Interviewer: Which surface of the target, Terminal repeat-encoded protein, does this nanobody cover? These are the starting sequences.

Target: MSQFFTYTVYHTETAKVVAKNLFDASLVHLINKMIEKDIVKDINLEYYMNTRGVVIDMSRLLDDIESQGVFLFKRKLHG

Nanobody: QVQLVESGGGLVQAGGSLRLSCAASGYTDSLKWMGWYRQAPGKERELVAGIIFNNGDTYYADSVKGRFTISRDNAKNTVYLQMNSLKPEDTAVYYCAAFYSDDDDTFYWGQGTQVTVSS

Folding the sequences together gives this model.
Amino acid sequence: MSQFFTYTVYHTETAKVVAKNLFDASLVHLINKMIEKDIVKDINLEYYMNTRGVVIDMSRLLDDIESQGVFLFKRKLHG
Amino acid sequence: QVQLVESGGGLVQAGGSLRLSCAASGYTDSLKWMGWYRQAPGKERELVAGIIFNNGDTYYADSVKGRFTISRDNAKNTVYLQMNSLKPEDTAVYYCAAFYSDDDDTFYWGQGTQVTVSS
């Protein structure tokens, strides 16, 4: 199995890239930092995770963040 | 070859209404988000409203909440901005933008449509 996703993060208001080619774990880490800084609001990551702390509903997480008008995410499939 | 075509701008009296439209053409299978930005003379371009195409979730700048409504027509890859209770400070060039999840690294932009609100 060789397929995987990477993500590029855009700041919505400026249309500029914030981070390129992140794997899932790096993306979640970035999102957590943005939550800690109160840039991303009203998100509890636990609602998107399994009991082991792994995000299993990435699409819903990203959609909920994009609705805030702060970031847009480009997902790219590899393999 | 994504192309965005805006329409609906014009001159309107304060308190009036306008409806902007933006149609996306070309490759559309990965259209994820469309939004409206505006830029007044001497100011930075600002995001006014946006909509997520797959679920319809919307965003509004505080300055337009309750007065502007963004909506979509997925069959036509078109978004609308209904602008009510217009004020002179809403005067700007309004730009449509589109964001594609599986395309190259860019937003796509329309050419802009002038909105002028007279007192």

Designer: It covers several strands, an adjoining loop and the end of a helix. The strands carry the target's Tyr10, Ala15, Leu72 and Lys74, the loop Thr12 and Glu13, and the helix Glu66. Numbering is sequential along each chain, with no antibody scheme. Every structure and effect here comes from computer prediction, not measurement.

Interviewer: Is Lys32Met with Phe99Leu favourable? In CDR1, Lys32 forms a salt bridge with the target's Glu66 and a hydrogen bond to its Phe73 backbone. In CDR3, Phe99 lies against target Tyr10, Leu72, Phe73 and Lys74.

Designer: It is predicted to be neutral, so the starting design remains the parent sequence. Methionine loses both polar links, while leucine keeps Tyr10 and Leu72. The binder's Tyr100 and Asp105 gain hydrogen bonds, which may offset the losses.

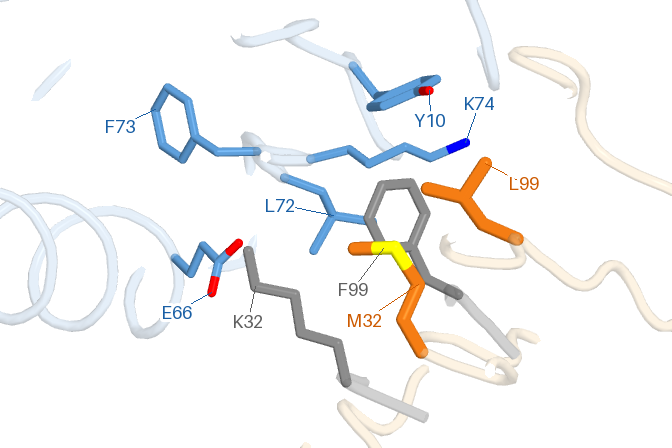
Phe99Leu and Lys32Met are shown near Tyr10, Glu66 and Leu72, with old side chains gray, new ones orange and target residues blue. Each close-up shows one of several predicted models, with close polar atoms joined by dashes; a bond that most other predictions lack is treated as absent in the text.

Interviewer: Asp104 and Asp105 in CDR3 only graze the target's Lys74, and Asp105 also brushes its Tyr10. Is binding better or worse after Asp104Phe and Asp105Lys?

Designer: Worse, according to the prediction. Phe104 finds nothing to settle against, and Lys105 makes no stable contact. Trading two acids for a ring and a positive charge may suit this lysine-rich region poorly.

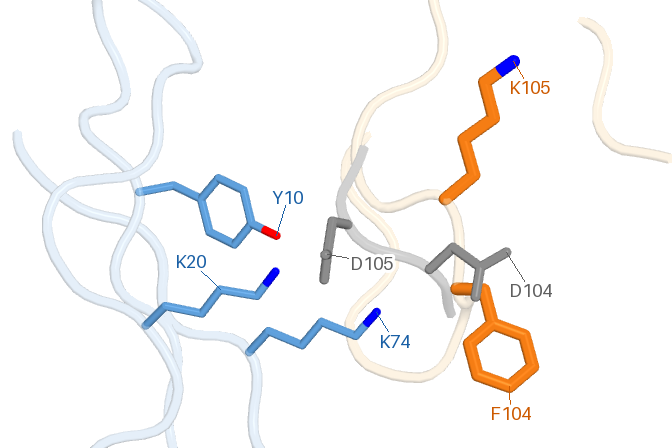
Asp104Phe and Asp105Lys appear with the target's Tyr10, Lys20 and Lys74.

Interviewer: Phe107, also in CDR3, rests on target Tyr10, Ala15 and Leu72, sharing Tyr10 and Leu72 with Phe99. What happens to affinity with Phe99Trp and Phe107His?

Designer: Predicted affinity falls sharply, and the binder has no reliable placement. Tryptophan may crowd this hydrophobic patch, or histidine may be too polar for it.

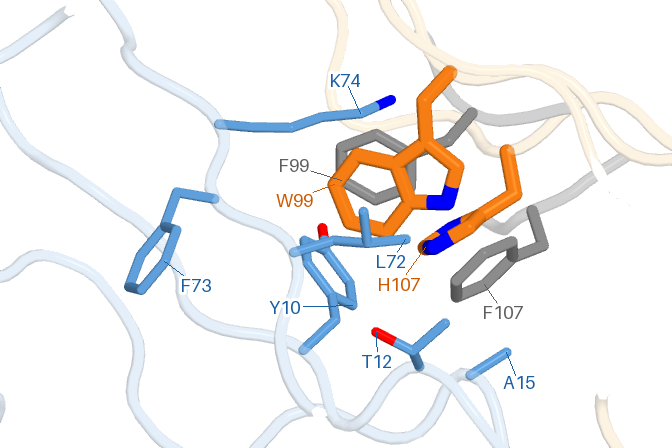
Phe99Trp and Phe107His are drawn beside target Tyr10, Ala15, Leu72 and Phe73.

Interviewer: In CDR3, Tyr100 skims the target's Lys74, and Asp102 skims its Lys74 and Arg75. Do Tyr100His and Asp102Arg leave binding unchanged?

Designer: No, modelled binding goes down. Both positions stay peripheral, and the binder's Tyr37 and Tyr59 lose packing elsewhere. Arginine beside two positive residues could be repelled, though the histidine may also contribute.

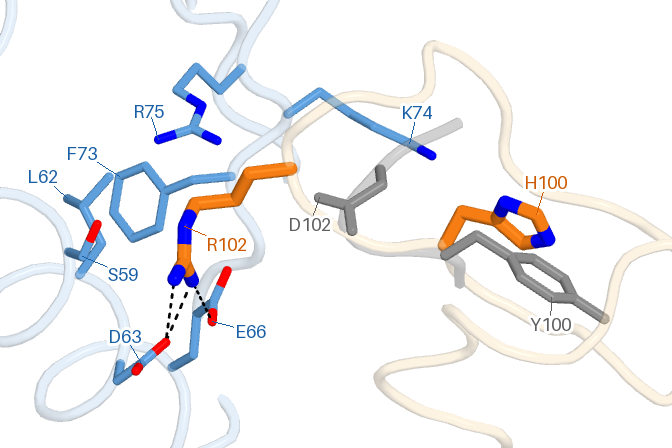
Asp102Arg and Tyr100His are shown near target Lys74 and Arg75, with the old binder laid onto the new pose.

Interviewer: Asp103 in CDR3 hydrogen-bonds through its backbone to target Lys74. Does Asp103Tyr, combined with Lys32Met at the Glu66 salt bridge, give better affinity than the parent sequence?

Designer: No, poorer affinity is expected. Tyr103 keeps the backbone bond, but Met32 makes no lasting contact. The lost salt bridge may go uncompensated here, and removing an acid near Lys74 could also cost something.

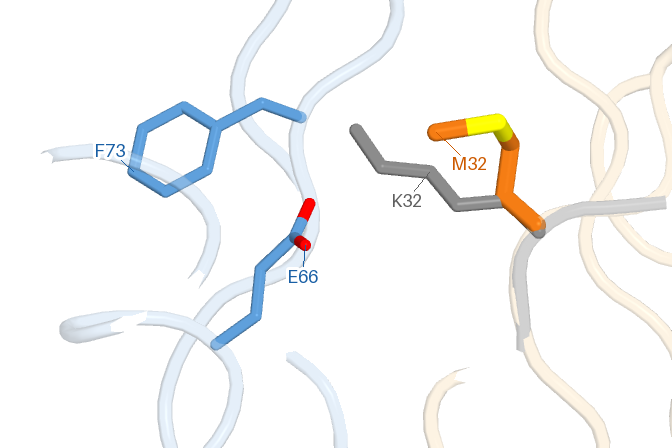
Lys32Met is shown with the target's Glu66 and Phe73.

Interviewer: Trp33 in CDR1 sits against target Thr12 and Leu72, the latter also covered by Phe107. Are Trp33Phe and Phe107Leu favourable?

Designer: No, they are predicted to be strongly unfavourable, leaving the pose uncertain. Both side chains stay hydrophobic but shrink, so they may cover too little surface.

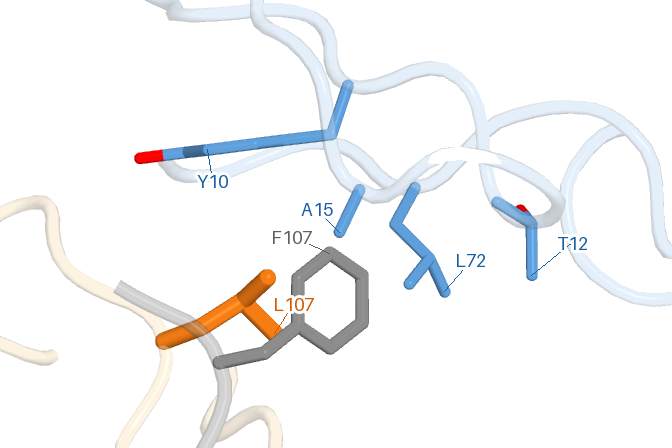
Phe107Leu appears beside target Tyr10, Thr12, Ala15 and Leu72.

Interviewer: Would binding be better or worse with Asp103Arg, at the backbone link to target Lys74, and Phe107Ser, on the hydrophobic patch?

Designer: Much worse, apparently, with no dependable pose predicted. Serine offers little nonpolar surface, and arginine brings positive charge toward Lys74. Either could be responsible.

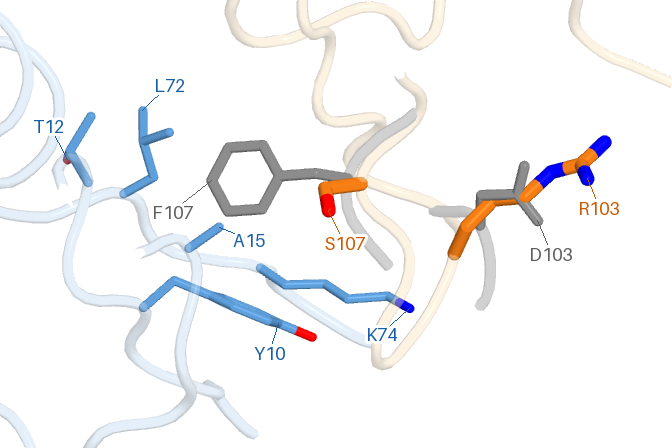
Phe107Ser and Asp103Arg are shown near target Tyr10, Leu72 and Lys74, with the variant laid onto the earlier design's pose.

Interviewer: What happens to affinity when Asp104Ile and Asp105Gly replace the two acids that graze target Lys74?

Designer: Computed affinity holds steady, and the parent sequence stays. Ile104 has no stable contact and Gly105 only brushes Lys74. Neither acid seems essential here, which suggests that the earlier phenylalanine and lysine pair suffered from what it added.

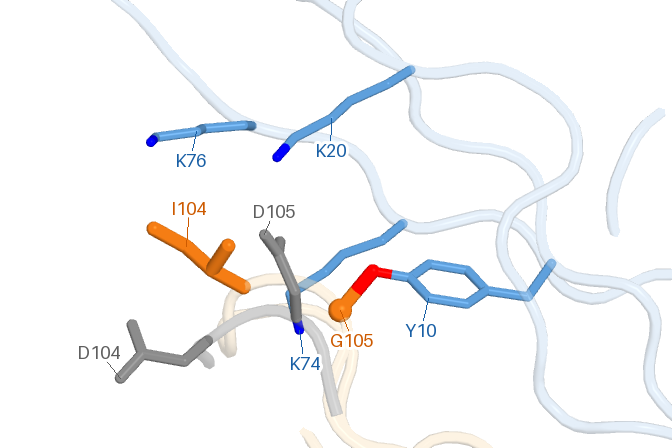
Asp105Gly and Asp104Ile are drawn with target Tyr10, Lys20, Lys74 and Lys76.

Interviewer: Tyr59 in CDR2 lies over the target's Gln68 and Gly69. Is binding unchanged by Tyr59Thr, together with Phe107Ala on the hydrophobic patch?

Designer: No, predicted binding goes down. Thr59 keeps only Gly69, and Ala107 loses steady contact with the target. The binder's Tyr37 and Phe99 now reach Ala15, perhaps partly filling the gap, but packing elsewhere is lost.

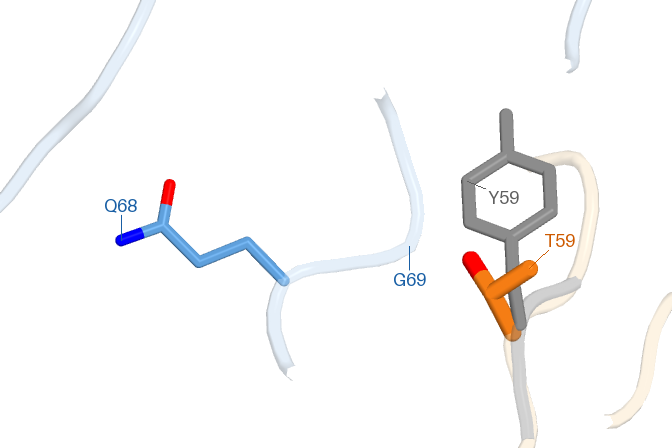
Tyr59Thr is shown by target Gln68 and Gly69, with the old binder laid onto the new pose.

Interviewer: Ile52 in CDR2 leans on target Glu66, while Phe99 covers the strands around Tyr10 and Leu72. Do Ile52Leu and Phe99Gly improve affinity?

Designer: No, predicted affinity is far poorer, and the binder's position is unresolved. Glycine removes a central side chain and adds flexibility. That seems the likelier cause, though the leucine is not tested alone.

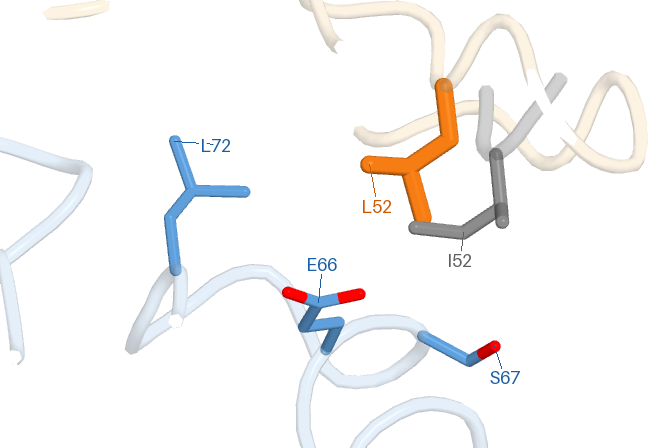
Ile52Leu appears with target Glu66, Ser67 and Leu72.

Interviewer: Are Tyr59Ser and Asp104Asn favourable? The tyrosine covers target Gln68 and Gly69, and the aspartate just reaches Lys74.

Designer: Yes, favourable in the prediction, and this variant becomes the parent sequence. Ser59 hardly touches its neighbours and Asn104 has no stable contact, so the contacts don't explain the gain.

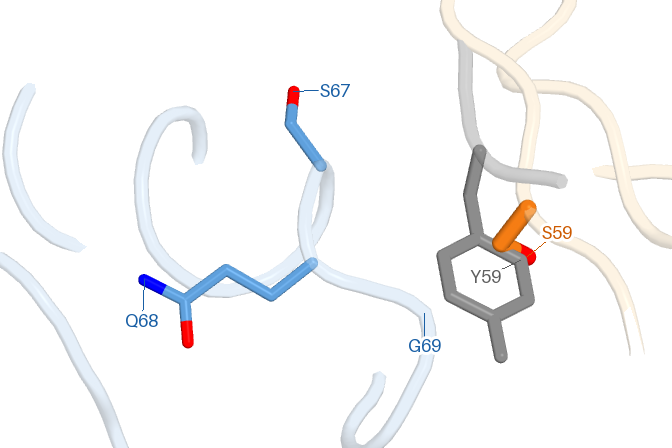
Tyr59Ser is drawn beside target Ser67, Gln68 and Gly69.

Interviewer: In this parent sequence, Ile52 still meets target Glu66, and Phe99 meets Tyr10, Leu72 and Phe73. Is binding better or worse after Ile52Tyr and Phe99Asp?

Designer: Far worse in the model, with no trustworthy pose. Burying a charge against nonpolar side chains is usually costly, and tyrosine may be too bulky at 52.

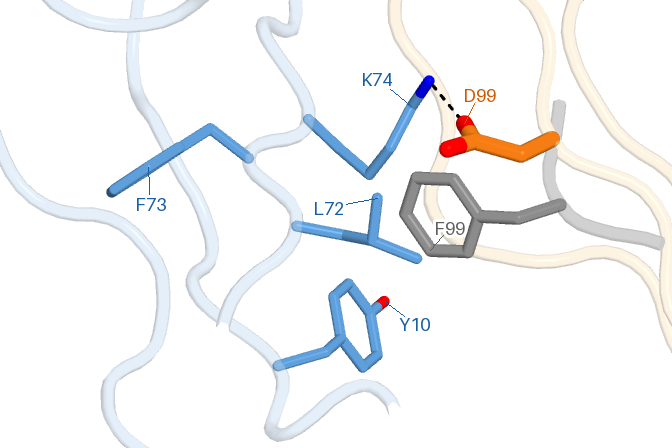
Phe99Asp is shown among target Tyr10, Leu72, Phe73 and Lys74.

Interviewer: Asp105 brushes target Tyr10, and Phe107 covers Tyr10, Ala15 and Leu72. What do Asp105Tyr and Phe107Gln do to affinity?

Designer: Expected affinity drops steeply, and no convincing complex forms. Glutamine probably replaces the flat nonpolar ring poorly, and a tyrosine at 105 evidently doesn't make up for it.

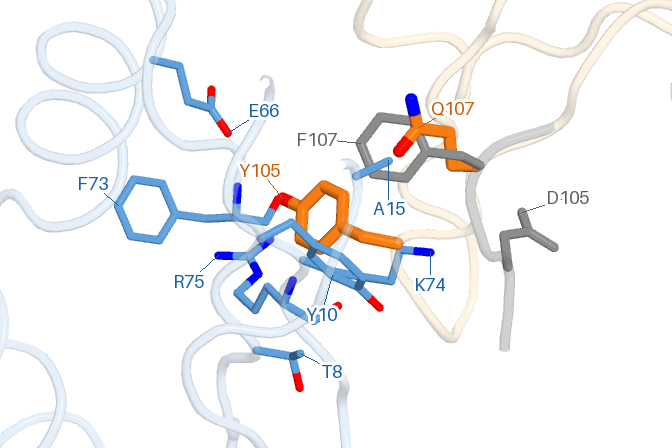
Asp105Tyr and Phe107Gln are shown near target Tyr10, Ala15 and Lys74, with the variant laid onto the earlier design's pose.

Interviewer: At those same positions, with the same starting contacts, do Asp105Phe and Phe107Tyr leave binding unchanged?

Designer: No, predicted binding goes down a long way. Phe105 makes a backbone hydrogen bond to target Lys74, and Tyr107 keeps Tyr10 and Ala15 but loses Leu72. The hydroxyl or the added bulk at 105 may be unwelcome, but these modest contact changes hardly explain so large a drop.

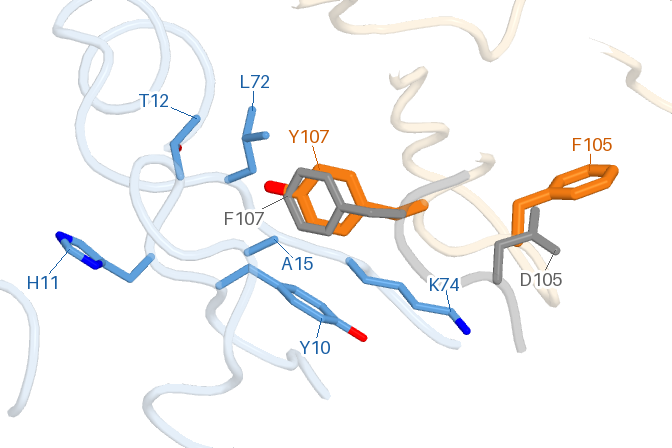
Phe107Tyr and Asp105Phe appear with target Tyr10, Ala15, Leu72 and Lys74.

Interviewer: Phe99 and Phe107 both touch the target's Tyr10 and Leu72. Do Phe99Tyr and Phe107Tyr give better affinity than the parent sequence?

Designer: No, computed affinity is much poorer and the pose is uncertain. Only two hydroxyls are added, suggesting that the patch lacks room or hydrogen-bond partners for at least one.

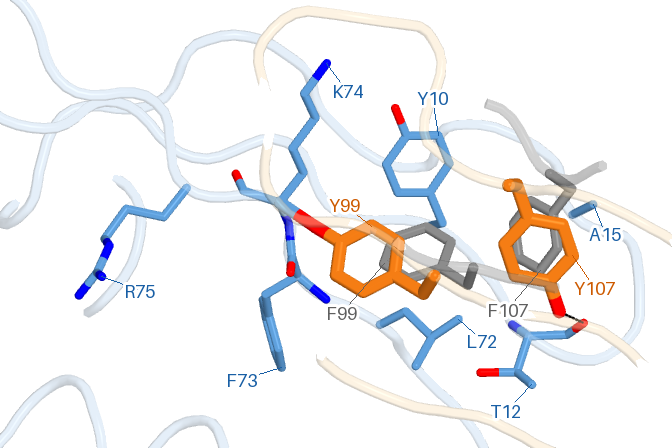
Phe99Tyr and Phe107Tyr are drawn beside target Tyr10, Ala15, Leu72 and Phe73.

Interviewer: Ser59 skims target Gln68 and Gly69, and Phe99 rests on Tyr10, Leu72 and Phe73. Are Ser59Tyr and Phe99Leu favourable?

Designer: Yes, they are predicted to be favourable, and both are kept. The restored Tyr59 lies on Gly69, and Leu99 contacts Tyr10, Leu72 and Lys74. The binder's Tyr100 and Asp102 gain backbone hydrogen bonds to Lys74, and its Leu47 gains one to Glu13, although its Asp57 lets go of Ser67. Tyr100 gains that bond in both Phe99Leu variants, so the smaller side chain may let CDR3 settle closer. Neither mutation is isolated, however.

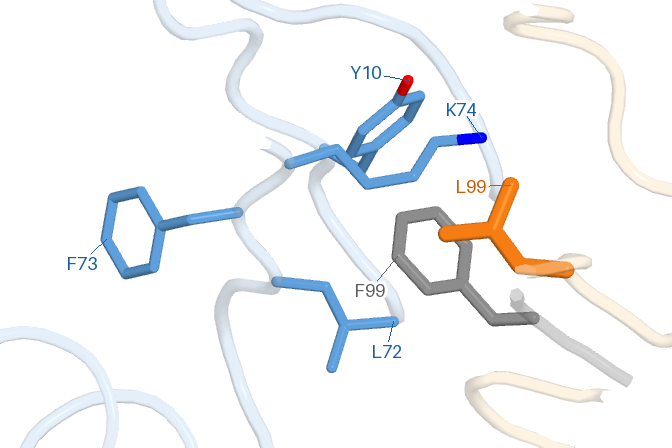
Phe99Leu is shown with target Tyr10, Leu72, Phe73 and Lys74.

Interviewer: Which design is best overall?

Designer: That last variant. It differs from the start only by Phe99Leu and Asp104Asn, yet its predicted binding is far better and its modelled interface is confident.

Final nanobody: QVQLVESGGGLVQAGGSLRLSCAASGYTDSLKWMGWYRQAPGKERELVAGIIFNNGDTYYADSVKGRFTISRDNAKNTVYLQMNSLKPEDTAVYYCAALYSDDNDTFYWGQGTQVTVSS

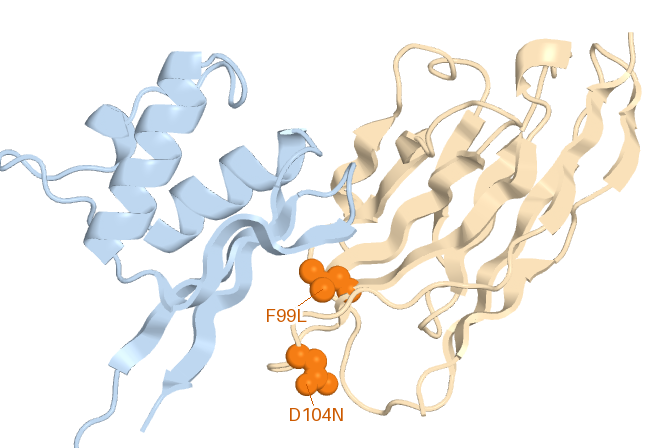
The whole final complex has the target pale blue and the binder pale orange, with Phe99Leu and Asp104Asn as orange spheres.

Interviewer: So what does this target want from a binder?

Designer: The predictions favour a nonpolar core over the target's Tyr10, Ala15 and Leu72, supplied by the binder's Leu99, Phe107 and Trp33. Position 99 accepts phenylalanine or leucine, while variants with glycine, aspartate, tyrosine or tryptophan fare badly. Every variant replacing Phe107 does worse, though always alongside another mutation.

Around that core, they favour keeping Lys32 for its salt bridge to target Glu66, Ile52 against the same residue, and the framework's Tyr37 and Leu47 on the Thr12 and Glu13 loop. Positions 59 and 104 seem more forgiving.

CDR3 does best with backbone hydrogen bonds to target Lys74 and Lys76, supported by acids. In the final model, the binder's Asp102 pairs with Lys74, and its Asp105 with Lys20 and Lys76. The predictions argue against adding positive charge to this loop, and against putting polar groups in the core or stripping away its side chains.